# A nanobody against a DUF2237 domain-containing protein

The surface in question on the target, a DUF2237 domain-containing protein, is built largely from loops, joined by short stretches of helix and strand. It presents the nanobody with a mixture of aromatic, aliphatic, polar and charged groups.

Target sequence: MDKNVLGTALKACCYAPKTGFYRDGFCKTGPEDVGTHVVCAIMTEEFLVYTKSQGNDLSTPIKMYQFPGLKPGDKWCLCASRWKQAYRAGKAPDVLLEATHEKALEIIDFELLLEHKYSEDQP

Starting binder: EVQLVESGGGLVQPGGSLTLSCAASGFTFSTSVMAWYRQAPGKKRELVAGINSSDRTDYMDSVKGRFTISRDNAKNSVYLQMNSLRAEDTAVYYCATKKGNIGGLDVLDVSLWGQGTLVTVSS

Structure prediction before any mutation:
């Protein structure tokens, strides 16, 4: 039922670490997701350092959520406005369009996401 | 009416102690994740400490060993005991709650903020 920014069925972003507002591996959103965690992105050191400096520390473990902290290469459902913030600073990570929820388009122009499309090696 | 009300801020000398309190109303406190954030002049708001419904805690590195977060579900209150205060602890301290078990403790994910209480540590 949920669709990605390409108009097809939303694919899973990552199960390990299990991402998503609902911790089901998908970048789904709902009324209680004030952060709109819809952008499936591949972490880079540059992004993790930048977003931490802006108040979004994704690299430090948080024991109370069983959150191990993210490392470069990890996939994660990012807050759409945090991805856009990073884009404007030249620090945005690449995104998996098929795992990025269509609601991201309410905040981020499709062409910006396409500019940062992660190239899949698999068919 | 849903609200968080902080108290206990004030002026204190370096090495001193303060206890901040936050009274919650209008939501189910016992199952909520509660946190203290702070914002110094000219700086971004940052996480200080968090506590989940099972009393598991996390602290920013600079306050570990000096600050203790606790909760009292019978009084719908969360506390921050601040010991060995330093000038760099000067800030407005905010009580916050967030929904879900999303990764990170981004300010953009906070569902409710208190009005803040000023702590001034003067040499």
């Amino acid at each position: 039922m949920d669709k990605n920014v390409l108009g097809t069925a939303l694919k899973a972003c990552c199960y390990a670490p299990k991402t998503g507002f609902y911790r089901d591996g998908f970048c789904k959103t709902g009324p209680e997701d004030v952060g709109t965690h819809v952008v499936c992105a591949i972490m880079t050191e540059e992004f993790l350092v930048y977003t931490k400096s802006q108040g979004n520390d994704l690299s430090t473990p948080i024991k109370m959520y069983q959150f191990p902290g993210l490392k470069p290469g990890d996939k994660w459902c990012l807050c759409a406005s945090r991805w856009k913030q990073a884009y404007r600073a030249g620090k945005a990570p690449d995104v998996l369009l098929e795992a990025t929820h269509e609601k991201a388009l309410e905040i981020i122009d499709f062409e910006l996401l396409l500019e940062h499309k992660y190239s899949e090696d698999q068919p | 009416e849903v609200q968080l009300v902080e108290s206990g801020g004030g002026l204190v000398q370096p090495g001193g102690s303060l206890t901040l309190s936050c009274a919650a109303s209008g939501f189910t406190f016992s199952t909520s994740v509660m946190a203290w954030y702070r914002q110094a002049p000219g700086k971004k708001r940052e996480l200080v400490a968090g506590i989940n419904s099972s009393d598991r805690t996390d602290y920013m590195d600079s306050v570990k060993g000096r600050f203790t977060i606790s909760r009292d579900n019978a009084k719908n209150s969360v506390y921050l005991q601040m010991n060995s205060l330093r000038a760099e602890d000067t800030a407005v301290y905010y009580c916050a709650t967030k929904k879900g078990n999303i990764g990170g403790l981004d300010v953009l994910d906070v569902s409710l903020w208190g009005q803040g209480t000023l702590v001034t540590v003067s040499s």

All structures and outcomes here come from a structural model, so they are plausible predictions that no experiment has checked. Numbering runs sequentially along each chain and follows no antibody scheme. Each mutant changes the binder and is compared with the baseline, the best design up to that point.

## Side chains of CDR2 and CDR3

What does D106Y do in CDR3?

Prediction: D106Y is predicted to be damaging. A small acid becomes a large aromatic residue, but neither the starting binder nor this mutant is placed reliably on the target, so contacts cannot explain the result.

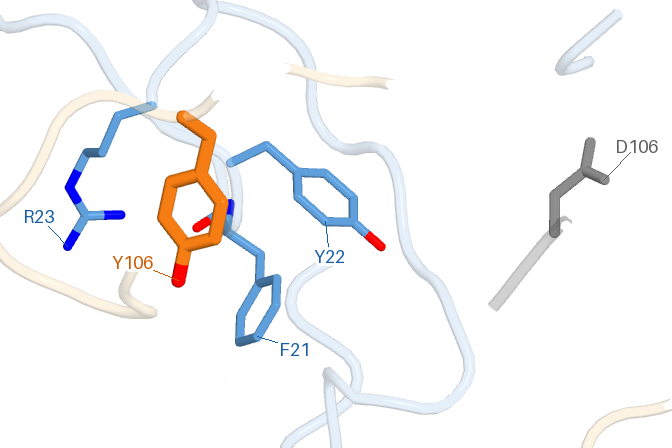
D106Y near target F21, Y22 and R23, with the old binder overlaid on the new pose, the old side chain gray, the new one orange and target residues blue. Each close-up shows one of several predicted models, with close polar atoms joined by dashes; the text follows the consensus of the predictions, so the two can differ.

How does the same exchange fare in CDR2, as D58Y?

Prediction: D58Y is also expected to be deleterious. The binder gives up a negative charge for a ring, and its position on the target remains uncertain.

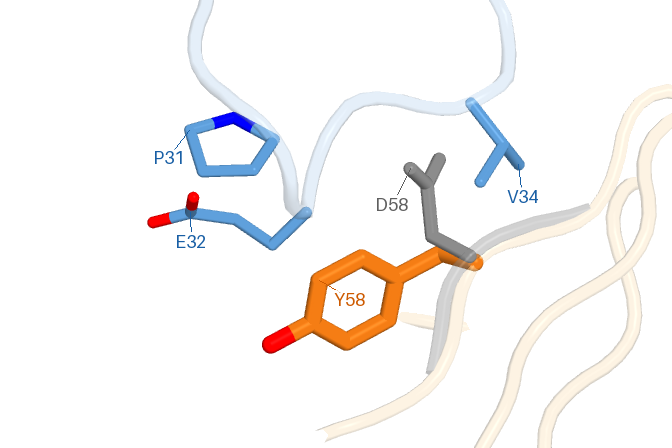
D58Y near target P31, E32 and V34, with the old binder overlaid on the new pose.

What about K98Y, at the start of CDR3?

Prediction: K98Y is predicted to be neutral, so the baseline keeps lysine. Neither version yields a dependable picture of the interface.

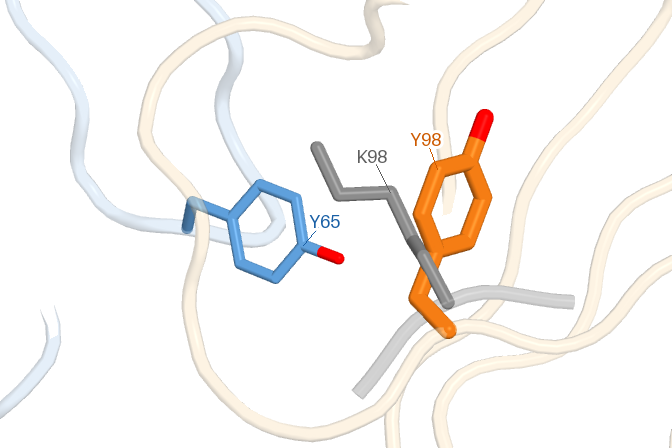
K98Y beside target Y65.

What follows when D109L swaps a CDR3 acid for a hydrocarbon?

Prediction: A damaging effect is predicted. Leucine branches like aspartate but cannot make side-chain hydrogen bonds; without a settled pose, it is unclear whether that matters.

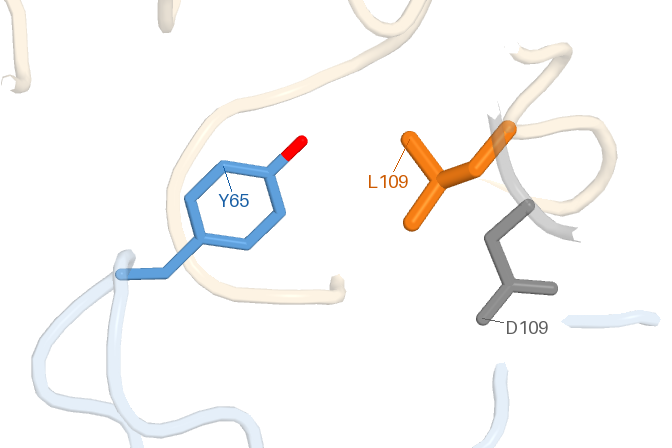
D109L near target Y65, with the old binder overlaid on the new pose.

How does CDR3 respond to L108P?

Prediction: L108P is predicted to be deleterious. Proline restricts the backbone and removes its amide hydrogen, though the complex is too uncertain to assign a cause.

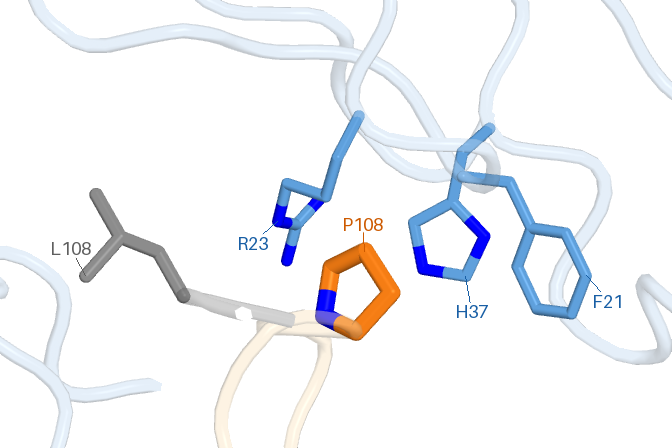
L108P near target F21, R23 and H37, with the old binder overlaid on the new pose.

What does a small polar replacement, D106S, do?

Prediction: This change is expected to be damaging, and the starting design remains the baseline. There are still no reliable contacts, but both serine and tyrosine fall short, suggesting that the aspartate itself matters.

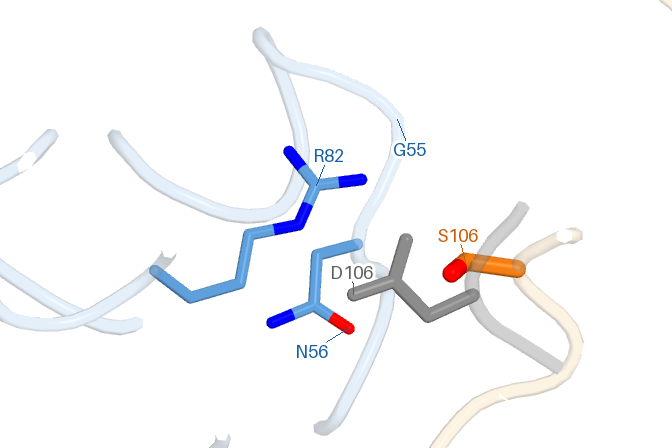
D106S with target G55, N56 and R82.

## The target's aromatic patch and neighbouring helix

What happens with G103P, in the middle of CDR3?

Prediction: G103P is predicted to be advantageous and enters the baseline. The binder now adopts a well-defined pose, with P103 resting against target R23, Y65, F67 and W76. Proline may steady a loop that glycine leaves flexible, and its compact ring suits aromatic neighbours.

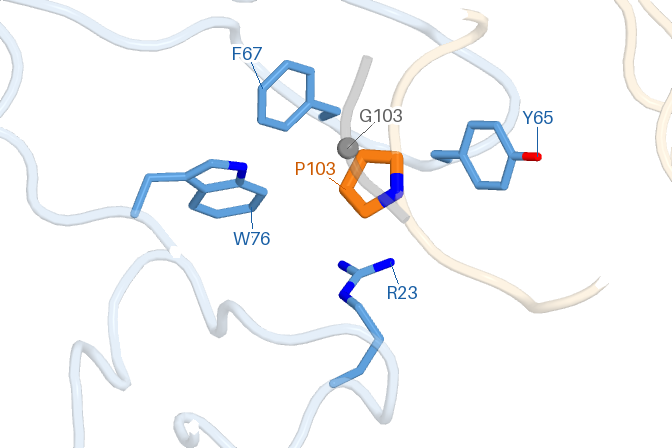
G103P among target R23, Y65, F67 and W76.

How does D58Q compare with this baseline?

Prediction: D58Q is predicted to be tolerated, but is not carried forward. Binder D58 lies against target K63 and M64 and hydrogen-bonds to the backbone of both. Glutamine keeps the bond to K63 and leans on target I62, while binder R56 gains contact with target Q66. The gains may offset the losses.

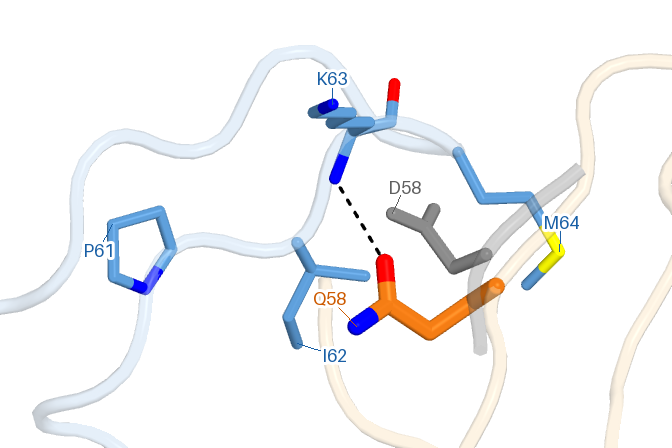
D58Q beside target P61, I62, K63 and M64.

What is the effect of I102F in CDR3?

Prediction: I102F is predicted to be strongly beneficial, making I102F/G103P the baseline. Isoleucine touches target F21 and H37; phenylalanine keeps both and also reaches G20 and W76. Its broad, flat ring probably fills this largely aromatic site more completely.

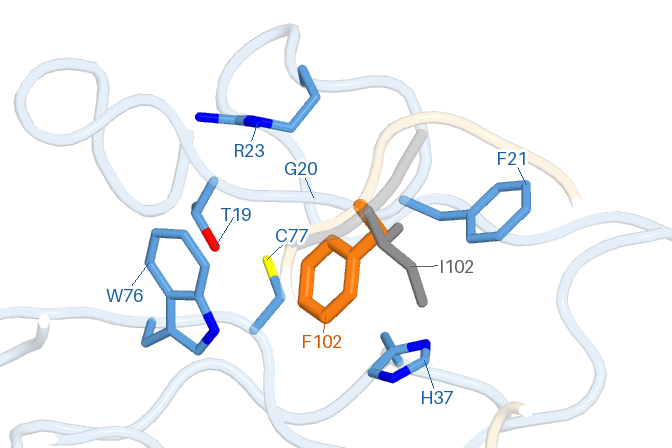
I102F with target G20, F21, H37 and W76.

And G104S, just beyond the proline?

Prediction: A large advantage is predicted, and G104S joins the baseline. Glycine and serine alike only graze target I62 and Y65, so the local contacts do not explain the gain. Elsewhere, binder D58 gains packing against target M64. Serine may act indirectly, by narrowing the shapes that CDR3 can take.

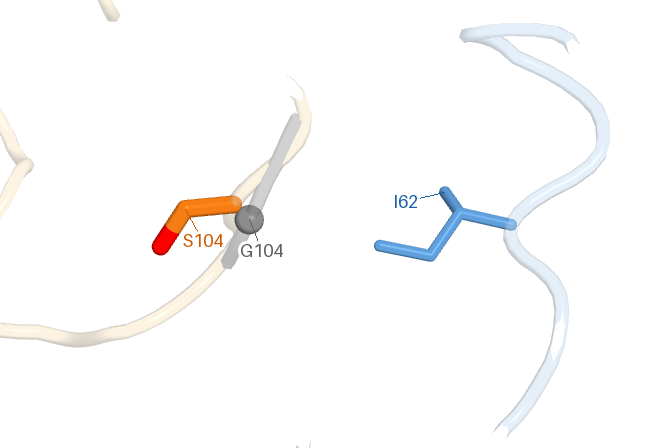
G104S beside target I62.

What if F102M replaces the ring with a flexible chain?

Prediction: F102M is expected to be neutral, and phenylalanine stays. Methionine covers the same target residues, G20, F21, H37 and W76, and adds C77. Hydrophobic reach appears to count for more here than aromaticity.

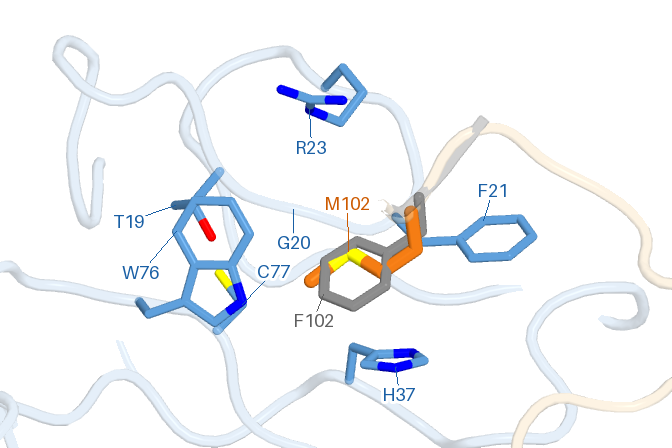
F102M with target G20, F21, H37, W76 and C77.

## The flank around target R82

What does D106P do to the current baseline?

Prediction: D106P is predicted to be severely damaging. Binder D106 sits against target N56 and forms a salt bridge with target R82; with proline, the binder can no longer be placed reliably. Tyrosine, serine and proline all remove the charge and all do worse, which points to the acid's importance. Proline may also distort the loop.

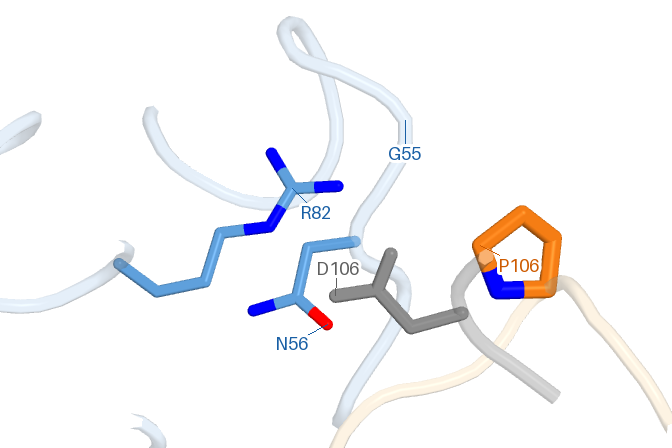
D106P with target G55, N56 and R82.

How does L108Y fare nearby?

Prediction: The change is predicted to be tolerated, with leucine retained. Binder L108 contacts target R82, and tyrosine extends to target C79 and S81 as well. Covering more of this flank brings no evident benefit.

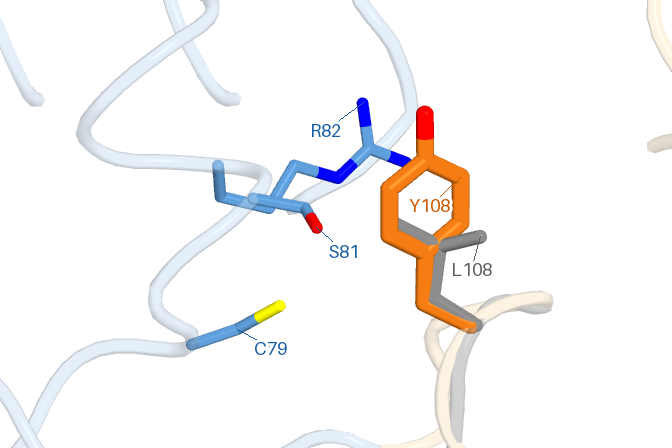
L108Y against target C79, S81 and R82.

## The CDR2 edge and the middle of CDR3

What comes of lengthening the CDR2 acid with D58E?

Prediction: D58E is expected to be deleterious. Glutamate preserves the hydrogen bonds to the target backbone at K63 and M64, and the packing with I62 and M64, but loses packing with K63. That explains little by itself, since the equally long glutamine also loses it and is tolerated in an earlier baseline. The charged group may simply sit better on a shorter chain.

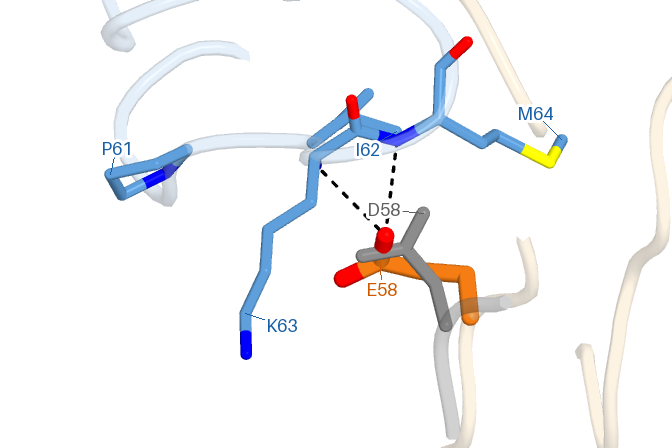
D58E beside target P61, I62, K63 and M64.

What happens when P103F sets another aromatic ring among the target's?

Prediction: A heavily damaging effect is predicted. Phenylalanine meets the same target residues as proline: R23, Y65, F67 and W76. However, binder K98 loses its hydrogen bond to target Y65, and binder F102 loses contact with target W76. Extra bulk or the loss of proline's constraint probably shifts the loop.

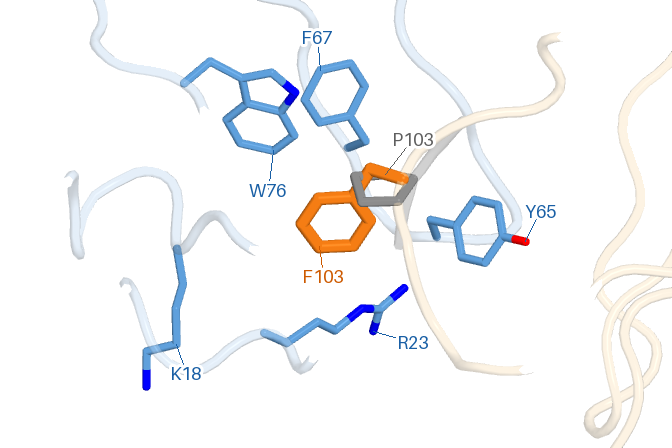
P103F among target R23, Y65, F67 and W76.

What does adding a hydroxyl through F102Y do?

Prediction: F102Y is predicted to be neutral and is not adopted. Tyrosine retains the packing with target G20, F21, H37 and W76, and adds hydrogen bonds to W76 and the backbone of C77. These may only repay the cost of taking the hydroxyl out of water.

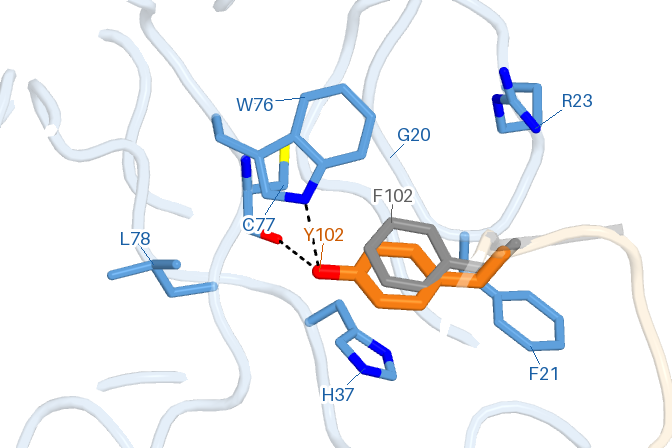
F102Y with target G20, F21, H37, W76 and C77.

How does the interface respond to S104Y?

Prediction: S104Y is predicted to be strongly deleterious. Serine brushes target I62 and Y65, while tyrosine brushes only Y65. Binder K44 and L105 gain packing with target Q54 and I62 respectively, but binder N52 loses packing with target M64, and binder K98 loses its hydrogen bond to target Y65. The bulky ring seems to rearrange the interface while adding little contact of its own.

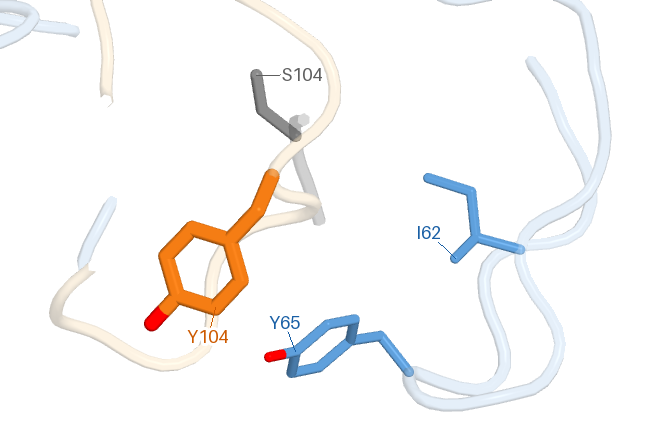
S104Y beside target I62 and Y65.

## The interface as a whole

The best design of the series is I102F/G103P/G104S. It is predicted to be far better than the start, and its interface is modelled with confidence.

Final binder: EVQLVESGGGLVQPGGSLTLSCAASGFTFSTSVMAWYRQAPGKKRELVAGINSSDRTDYMDSVKGRFTISRDNAKNSVYLQMNSLRAEDTAVYYCATKKGNFPSLDVLDVSLWGQGTLVTVSS

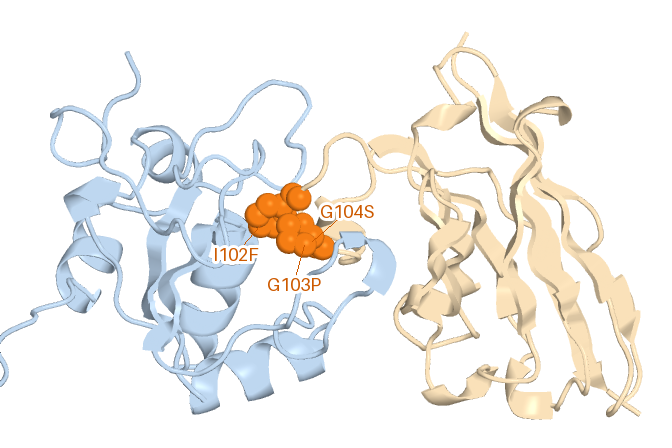
The final complex, with the target pale blue, the binder pale orange and the side chains of I102F/G103P/G104S as orange spheres.

The predictions favor a CDR3 that fits closely against the target's aromatic residues. Binder position 102 calls for a large, mostly hydrophobic side chain reaching target G20, F21, H37 and W76, with phenylalanine, methionine and tyrosine serving about equally. Proline is preferred at 103, against target R23, Y65, F67 and W76, and serine at 104, although it makes little contact.

Around this core, they favor aspartate at binder positions 106, 109 and 58, which respectively pair with target R82, hydrogen-bond to target H37 and engage the target backbone at K63 and M64. Glutamine is tolerated at 58, as is tyrosine at 108. The modelled interface also includes binder K99 paired with target E32, K98 bonded to target Y65, and V33, N52 and L105 gathered around target M64, though their individual importance is not established.

The changes predicted to be worth avoiding in the binder are bulky rings at 103 or 104, loss of the acid at 106, leucine at 109, proline at 108, and glutamate or tyrosine at 58.